# Designing a minibinder against an SseB family protein

The target was an SseB family protein from Alphaproteobacteria.

Target sequence: MLRRTLLISALAAAATPALAQTPPSTLQPIEPRSALERAFLAAYRSEAMRPAFREEFLESSVLLVTASSARDAPPRLTPVPGGQTAMIFTTAALLERRLGPATPRVAMNGRAALMRVRENHVVINVGYEPMLVLDSEGISGFLGIPPSPNAAGPAQ

Starting binder: QEWDEKKYWQFITKEEYEEIVKYAAEELKKMKKEDDEDDPELELKLLLKKIMEIAMKEKKKKKEEEKKKKQ

All structures and binding outcomes here were predicted from computer models of the complex; none was measured.

## The helices and the loop before them

Step 1 changed binder tyrosine 17 to phenylalanine and isoleucine 20 to asparagine. Tyr17 had rested against target Thr26, Leu27, Gly127 and Met131, while Ile20 grazed Met131. The variant underperformed in silico, so the starting design remained the template, the running best on which each step was built. Phe17 kept only Leu27 and Met131, and Asn20 made no lasting contact. Losing either the hydroxyl or the hydrophobic isoleucine may have loosened this patch.

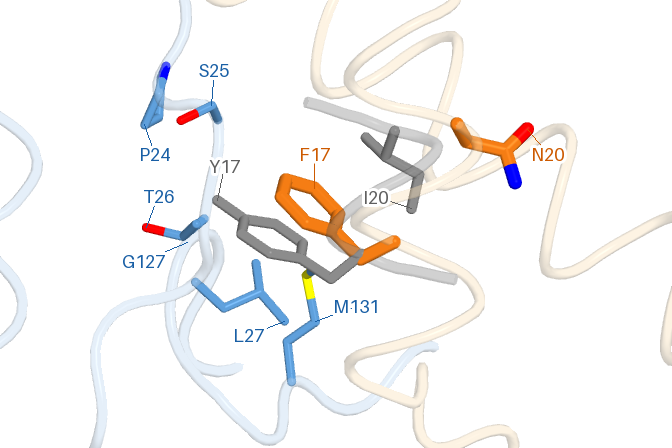
Binder tyrosine 17 to phenylalanine and isoleucine 20 to asparagine near target Thr26, Leu27, Gly127 and Met131, with old side chains gray, new ones orange and target residues blue. Each close-up shows one of several predicted models, with close polar atoms joined by dashes; the text counts only contacts that most of the models share.

Step 2 changed lysine 14 to histidine and leucine 48 to glutamine. Lys14 had touched target Leu27, and Leu48 target Thr78, Met87 and Val123. The predicted effect was neutral, and the template stayed. His14 hydrogen-bonded to target Glu129; Gln48 left Val123 but hydrogen-bonded to Thr78. New polar bonds may have offset lost hydrophobic contact.

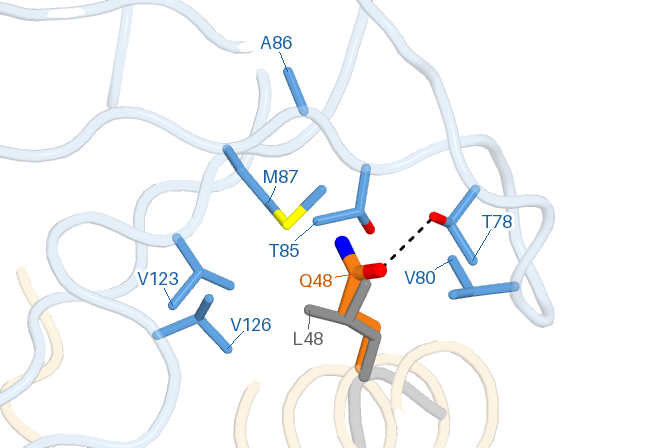
Binder leucine 48 to glutamine beside target Thr78, Met87 and Val123.

Step 3 changed isoleucine 12 to leucine and lysine 59 to methionine. Loop residue Ile12 had lain against target Met131 and Val133, with a backbone hydrogen bond to Met131; Lys59 had formed salt bridges with target Asp135 and Glu137. The pair was expected neither to help nor to hurt, and was set aside. Leu12 merely brushed target Tyr44, but Met59 lay along target Val133, Leu134 and Asp135, and binder Phe11 and Tyr17 made new contacts with Met131, perhaps compensating.

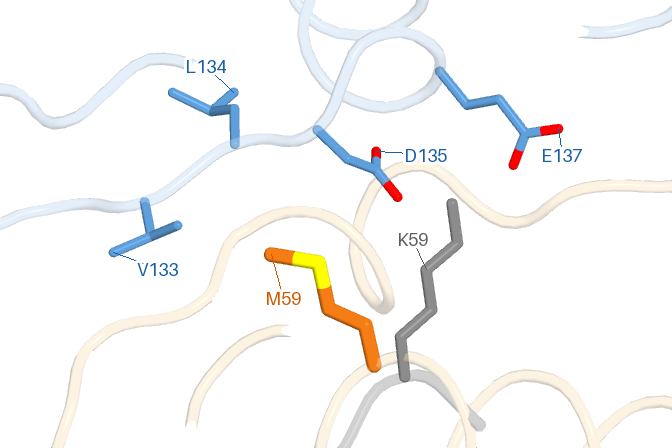
Binder lysine 59 to methionine beside target Val133, Leu134, Asp135 and Glu137.

Step 4 changed lysine 14 to proline in the first helix and leucine 47 to tyrosine in the second. Lys14 had met target Leu27, while Leu47 grazed target Arg98. This variant outperformed the template in silico and replaced it. Both new residues touched the target only lightly, though binder Tyr17 gained target Ser25 and binder Ile51 gained target Val133. Proline might have stiffened the start of its helix, but neither substitution could be credited alone.

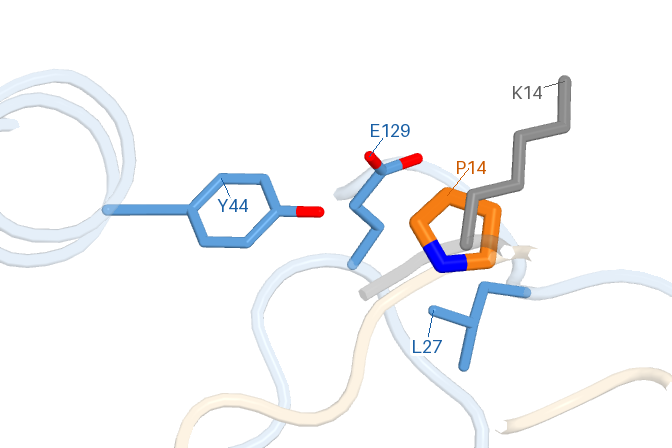
Binder lysine 14 to proline near target Leu27, Tyr44 and Glu129.

## The N-terminal loop and outlying charges

Step 5 changed phenylalanine 11 to tyrosine and lysine 60 to arginine. Phe11 had sat among target Phe40, Ala43, Tyr44, Arg50, Pro130 and Leu132; Lys60 had no regular partner. The variant matched the template in silico and was not kept. Tyr11 retained Tyr44, Pro130 and Leu132, apparently enough for an aromatic ring here, while Arg60 stayed unengaged.

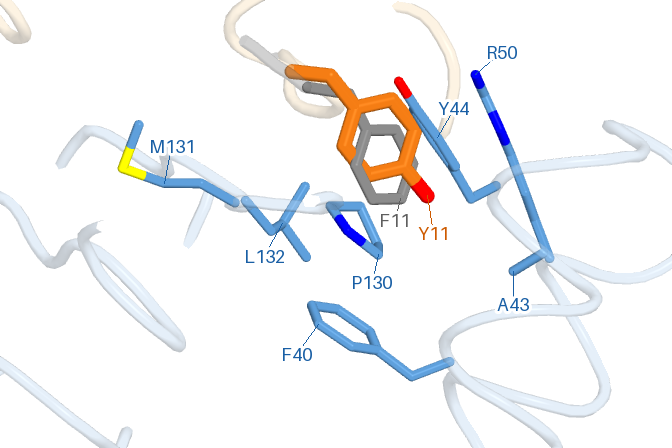
Binder phenylalanine 11 to tyrosine among target Phe40, Tyr44, Pro130 and Leu132.

Step 6 changed glutamine 10 to isoleucine and, again, lysine 60 to arginine. Gln10 had shared a backbone hydrogen bond with target Val133, and Lys60 was free of the target. The pair was predicted to stabilize the complex, and the variant became the template. Ile10 kept the bond and Arg60 found no partner, so contacts did not explain the gain. Since Arg60 had also appeared in the neutral step 5, isoleucine was the likelier cause: its branched side chain favors the extended backbone needed to pair with a strand.

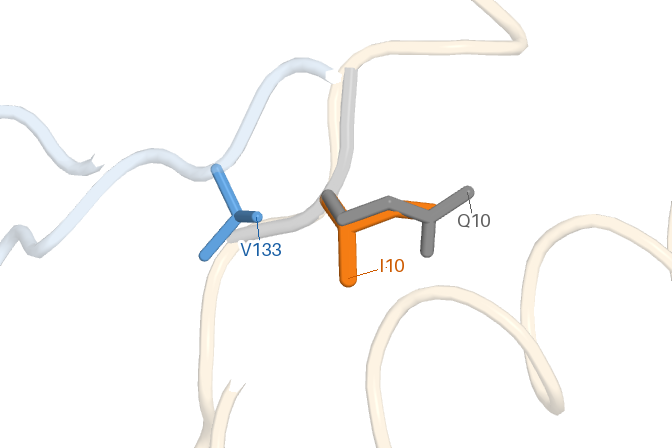
Binder glutamine 10 to isoleucine beside target Val133.

Step 7 changed tyrosine 8 to proline and phenylalanine 11 to tyrosine. Tyr8 had covered target Gly138, and Phe11 had occupied the site around target Phe40 and Tyr44. The predicted effect was negative, and both were dropped. Pro8 lost contact, Tyr11 sat as in step 5, and the salt bridge from binder Glu41 to target Arg76 disappeared. With Tyr11 tolerated earlier, suspicion fell on proline constraining the loop.

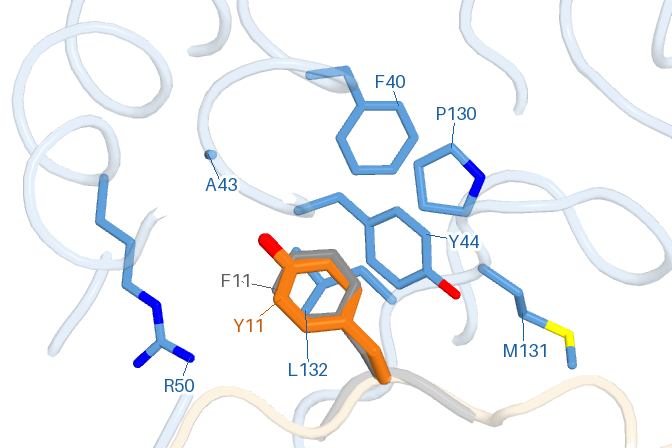
Binder phenylalanine 11 to tyrosine near target Tyr44, Arg50, Pro130 and Leu132.

Step 8 changed glutamate 5 to alanine and lysine 45 to glutamine, residues that had touched target Gly141 and Thr78, respectively. Predicted stability was essentially unchanged, as was the template. Ala5 lost its contact while Gln45 held Thr78, suggesting that neither charge was essential.

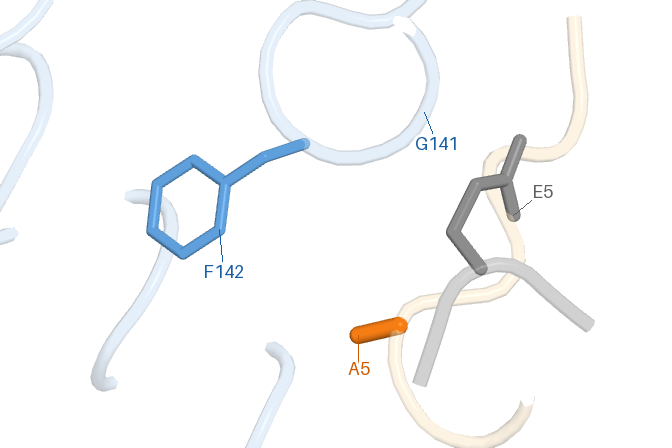
Binder glutamate 5 to alanine near target Gly141 and Phe142.

Step 9 paired phenylalanine 11 to tyrosine with glutamate 18 to glutamine. Phe11 had its site by target Phe40 and Tyr44, whereas Glu18 had no persistent contact. In silico the variant drew level with the template, which stayed. Tyr11 again kept Tyr44, Pro130 and Leu132, and Gln18 skimmed target Thr26. Binder Ile12 lost its backbone bond, perhaps balanced by new contacts from binder Trp3 and Glu5.

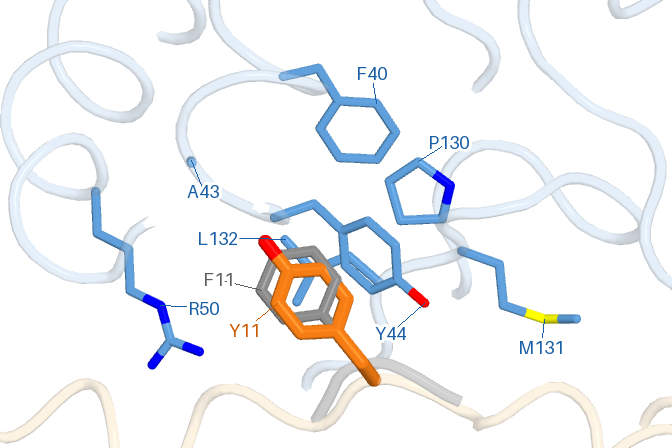
Binder phenylalanine 11 to tyrosine amid target Phe40, Ala43, Tyr44 and Leu132.

Step 10 changed lysine 6 to glutamate and tyrosine 8 to lysine. The backbone of Lys6 had hydrogen-bonded to target Arg50, and Tyr8 had covered target Gly138. No appreciable effect was predicted, and neither was adopted. Glu6 kept the bond and leaned on target Arg50 and Pro51; Lys8 just reached target Glu137. The ring at position 8 thus seemed dispensable, consistent with a proline-specific problem in step 7.

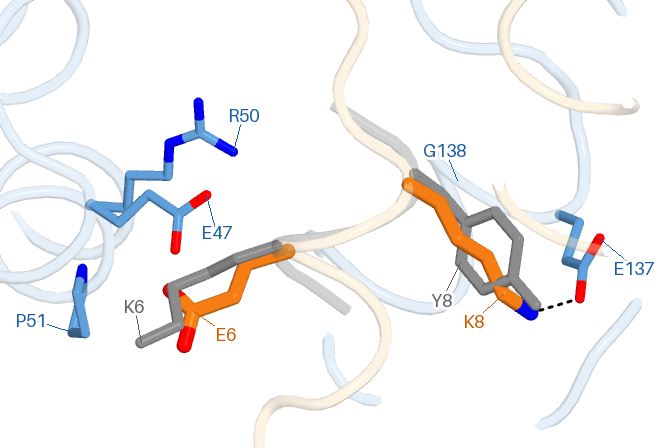
Binder lysine 6 to glutamate and tyrosine 8 to lysine near target Arg50, Pro51, Glu137 and Gly138.

## The second helix and the strand-pairing segment

Step 11 changed lysine 49 to arginine and lysine 63 to asparagine. Lys49 had rested on target Pro81, and Lys63 had formed a salt bridge with target Glu137. The predicted effect was negligible, leaving the template in place. Arg49 kept Pro81 and Asn63 lost the bridge, which was probably too exposed to contribute much.

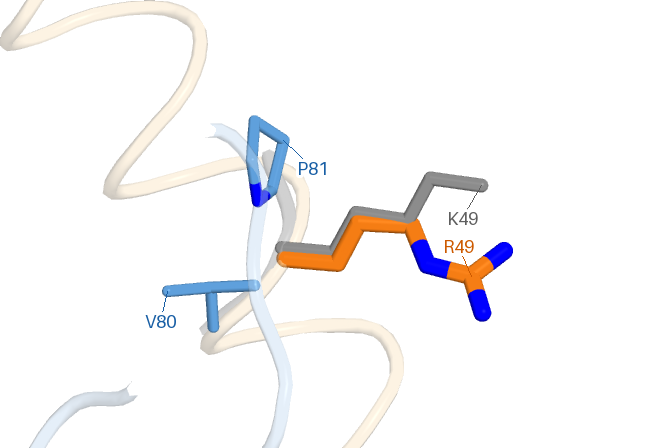
Binder lysine 49 to arginine beside target Val80 and Pro81.

Step 12 changed isoleucine 12 to alanine and lysine 45 to glutamate. Ile12 had engaged target Met131 and Val133, and Lys45 target Thr78. The pair was expected to hurt and was discarded. The binder moved on the target: Glu45 still met Thr78, but Ala12 lost its partners and backbone bond. Leucine had lost these too without a net penalty, so reduced hydrophobic bulk may have mattered, although the charge reversal could have contributed.

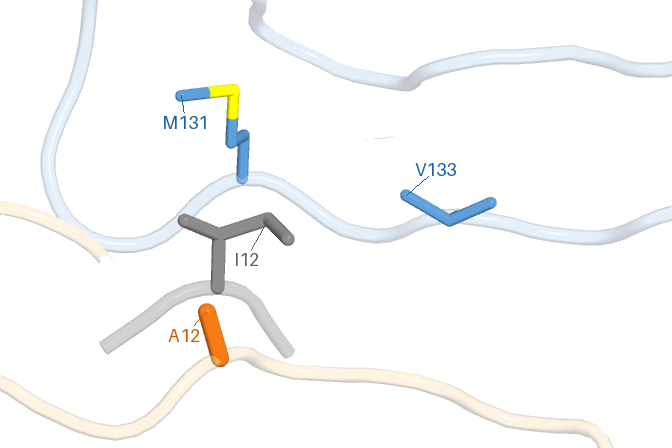
Binder isoleucine 12 to alanine beside target Met131 and Val133.

Step 13 changed glutamate 41 to lysine and alanine 55 to aspartate. Glu41 had formed a salt bridge with target Arg76, and Ala55 had nestled against target Val133. These substitutions were predicted to destabilize the complex greatly, so the template stood. Lys41 touched target Leu99 but lay near the positive Arg76, Asp55 approached target Asp135, and the binder shifted. Repulsion between like charges at either or both sites was the likely cause.

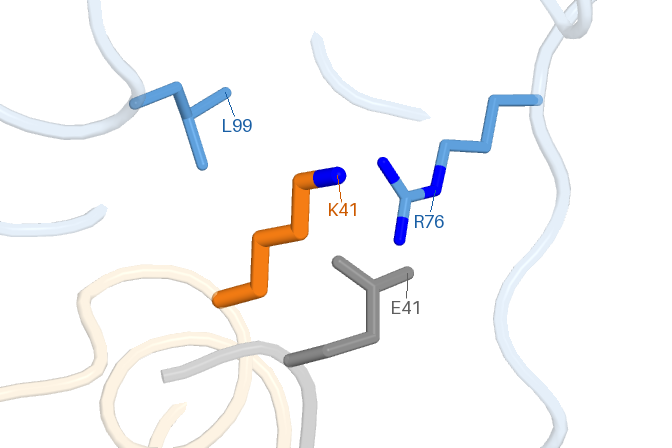
Binder glutamate 41 to lysine near target Arg76 and Leu99.

Step 14 changed isoleucine 12 to serine and proline 14 to lysine. Ile12 had held target Met131 and Val133, while Pro14 brushed target Leu27, Tyr44 and Glu129. The variant underperformed by a wide margin in silico and was dropped. The binder repositioned, with Ser12 disengaged and Lys14 only grazing Tyr44 and Glu129. A small polar residue plausibly suited this hydrophobic spot poorly, and removing proline may have added to the cost.

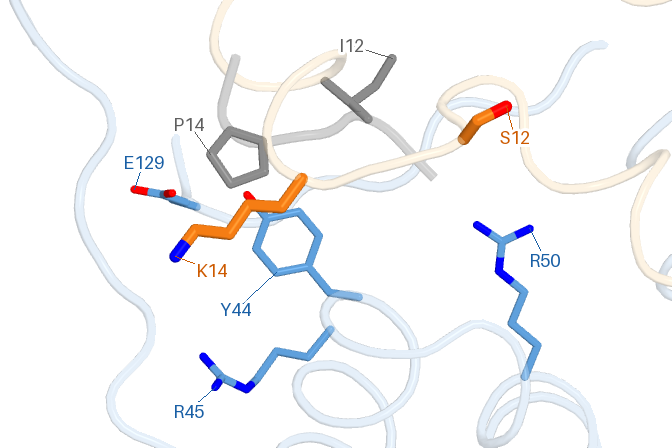
Binder isoleucine 12 to serine and proline 14 to lysine near target Tyr44, Arg45, Arg50 and Glu129, with the old binder overlaid on the new pose.

## The rim and the face of the second helix

Step 15 changed glutamate 18 to tyrosine and glutamate 43 to leucine. Glu18 had been unengaged, and Glu43 had touched target Pro23. The pair was expected to make little difference and was not retained. Tyr18 found no partner and Leu43 kept Pro23, so the added hydrophobic surface probably buried little.

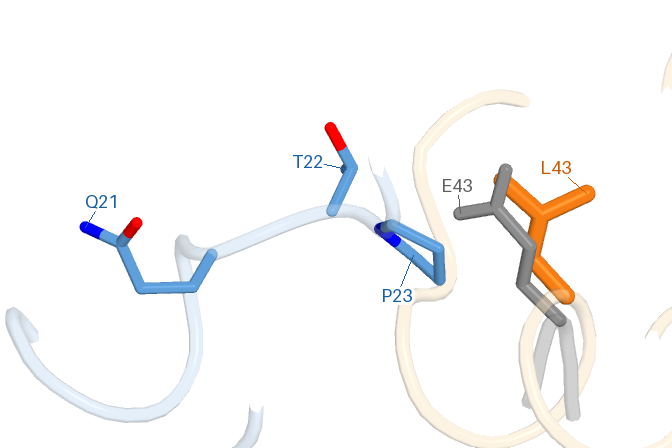
Binder glutamate 43 to leucine near target Gln21, Thr22 and Pro23.

Step 16 changed glutamate 5 to arginine and proline 40 to lysine. Glu5 had touched target Gly141; Pro40 had no stable contact. The predicted effect was neutral, and the template carried on. Neither new side chain engaged the target, presumably leaving both charges in solvent.

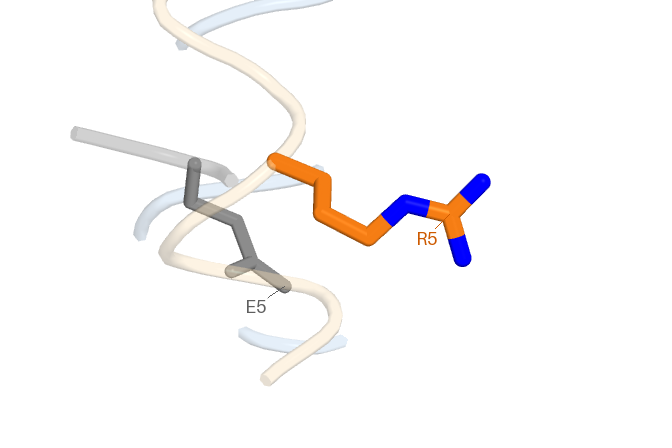
Binder glutamate 5 to arginine, with the old binder overlaid on the new pose and no target residue near enough to draw.

Step 17 changed valine 21 to threonine and arginine 60 to lysine. Val21 had lain against target Ser25, while Arg60 had no partner. The variant performed like the template in silico and did not replace it. Threonine, shaped like valine, kept the contact and hydrogen-bonded to the Ser25 backbone. Lys60 stayed free, and its apparently harmless return supported Ile10 as the source of the gain in step 6.

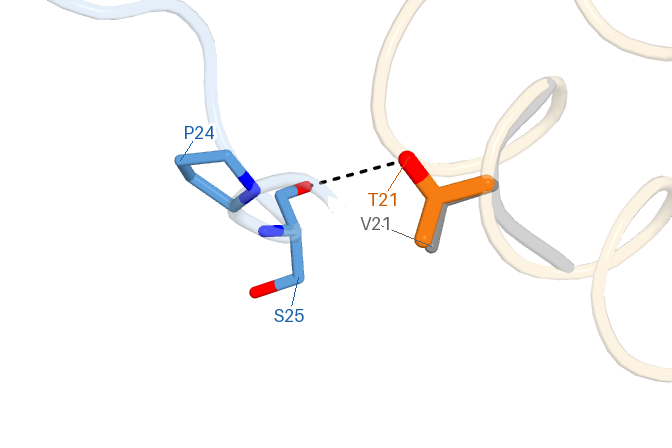
Binder valine 21 to threonine beside target Pro24 and Ser25.

Step 18 changed proline 14 to lysine and methionine 52 to phenylalanine. Pro14 had skimmed target Leu27, Tyr44 and Glu129, and Met52 had fitted among target Val80, Thr85, His121 and Val133. The predicted effect was negative, and the template was kept. Lys14 formed a salt bridge with Glu129 and Phe52 added target Val123, but binder Leu48 lost target Met87. The rigid ring may have crowded its neighbor, or the proline may have been missed.

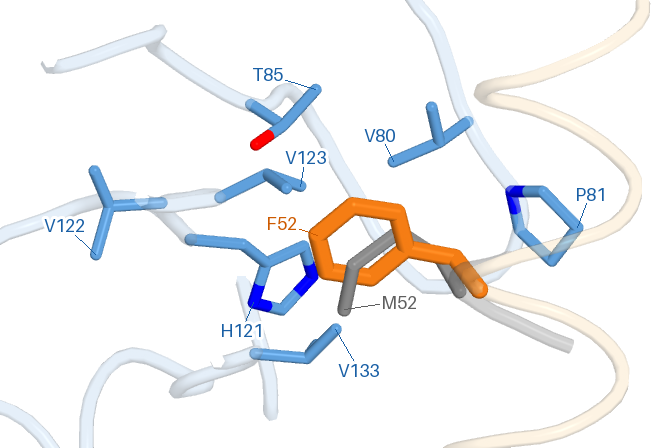
Binder methionine 52 to phenylalanine among target Val80, Thr85, His121, Val123 and Val133.

## What the target wants from a binder

The best design came from step 6, carrying Ile10, Pro14, Tyr47 and Arg60. It far outperformed the starting design in silico, and its interface was predicted with confidence.

Final binder: QEWDEKKYWIFITPEEYEEIVKYAAEELKKMKKEDDEDDPELELKLYLKKIMEIAMKEKRKKKEEEKKKKQ

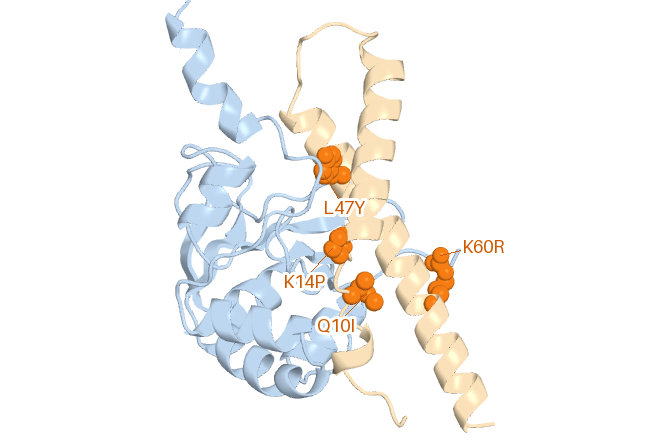
The final complex, with the target pale blue, the binder pale orange and side chains that differ from the start as orange spheres.

The predictions favored a binder loop paired through its backbone with target Met131 and Val133, with isoleucine at position 10 and a large aliphatic residue at 12. Binder Trp9, never varied, lay among target Phe53, Leu132 and Phe142, and position 11 accepted phenylalanine or tyrosine.

In the helices, the favored designs combined Pro14 with Tyr47 and kept Tyr17 and Ile20. Binder Leu44, Leu48, Met52 and Ala55 formed a hydrophobic face over target Met87, Val123 and Val133, though position 48 tolerated glutamine. Binder Glu41 complemented target Arg76, while positions 5, 18, 60 and 63 appeared permissive.

With substitutions always tested in pairs, individual blame remained uncertain. The predictions nevertheless argued against proline at binder position 8, small residues at 12, phenylalanine at 52 combined with loss of Pro14, and like charges facing target Arg76 or Asp135.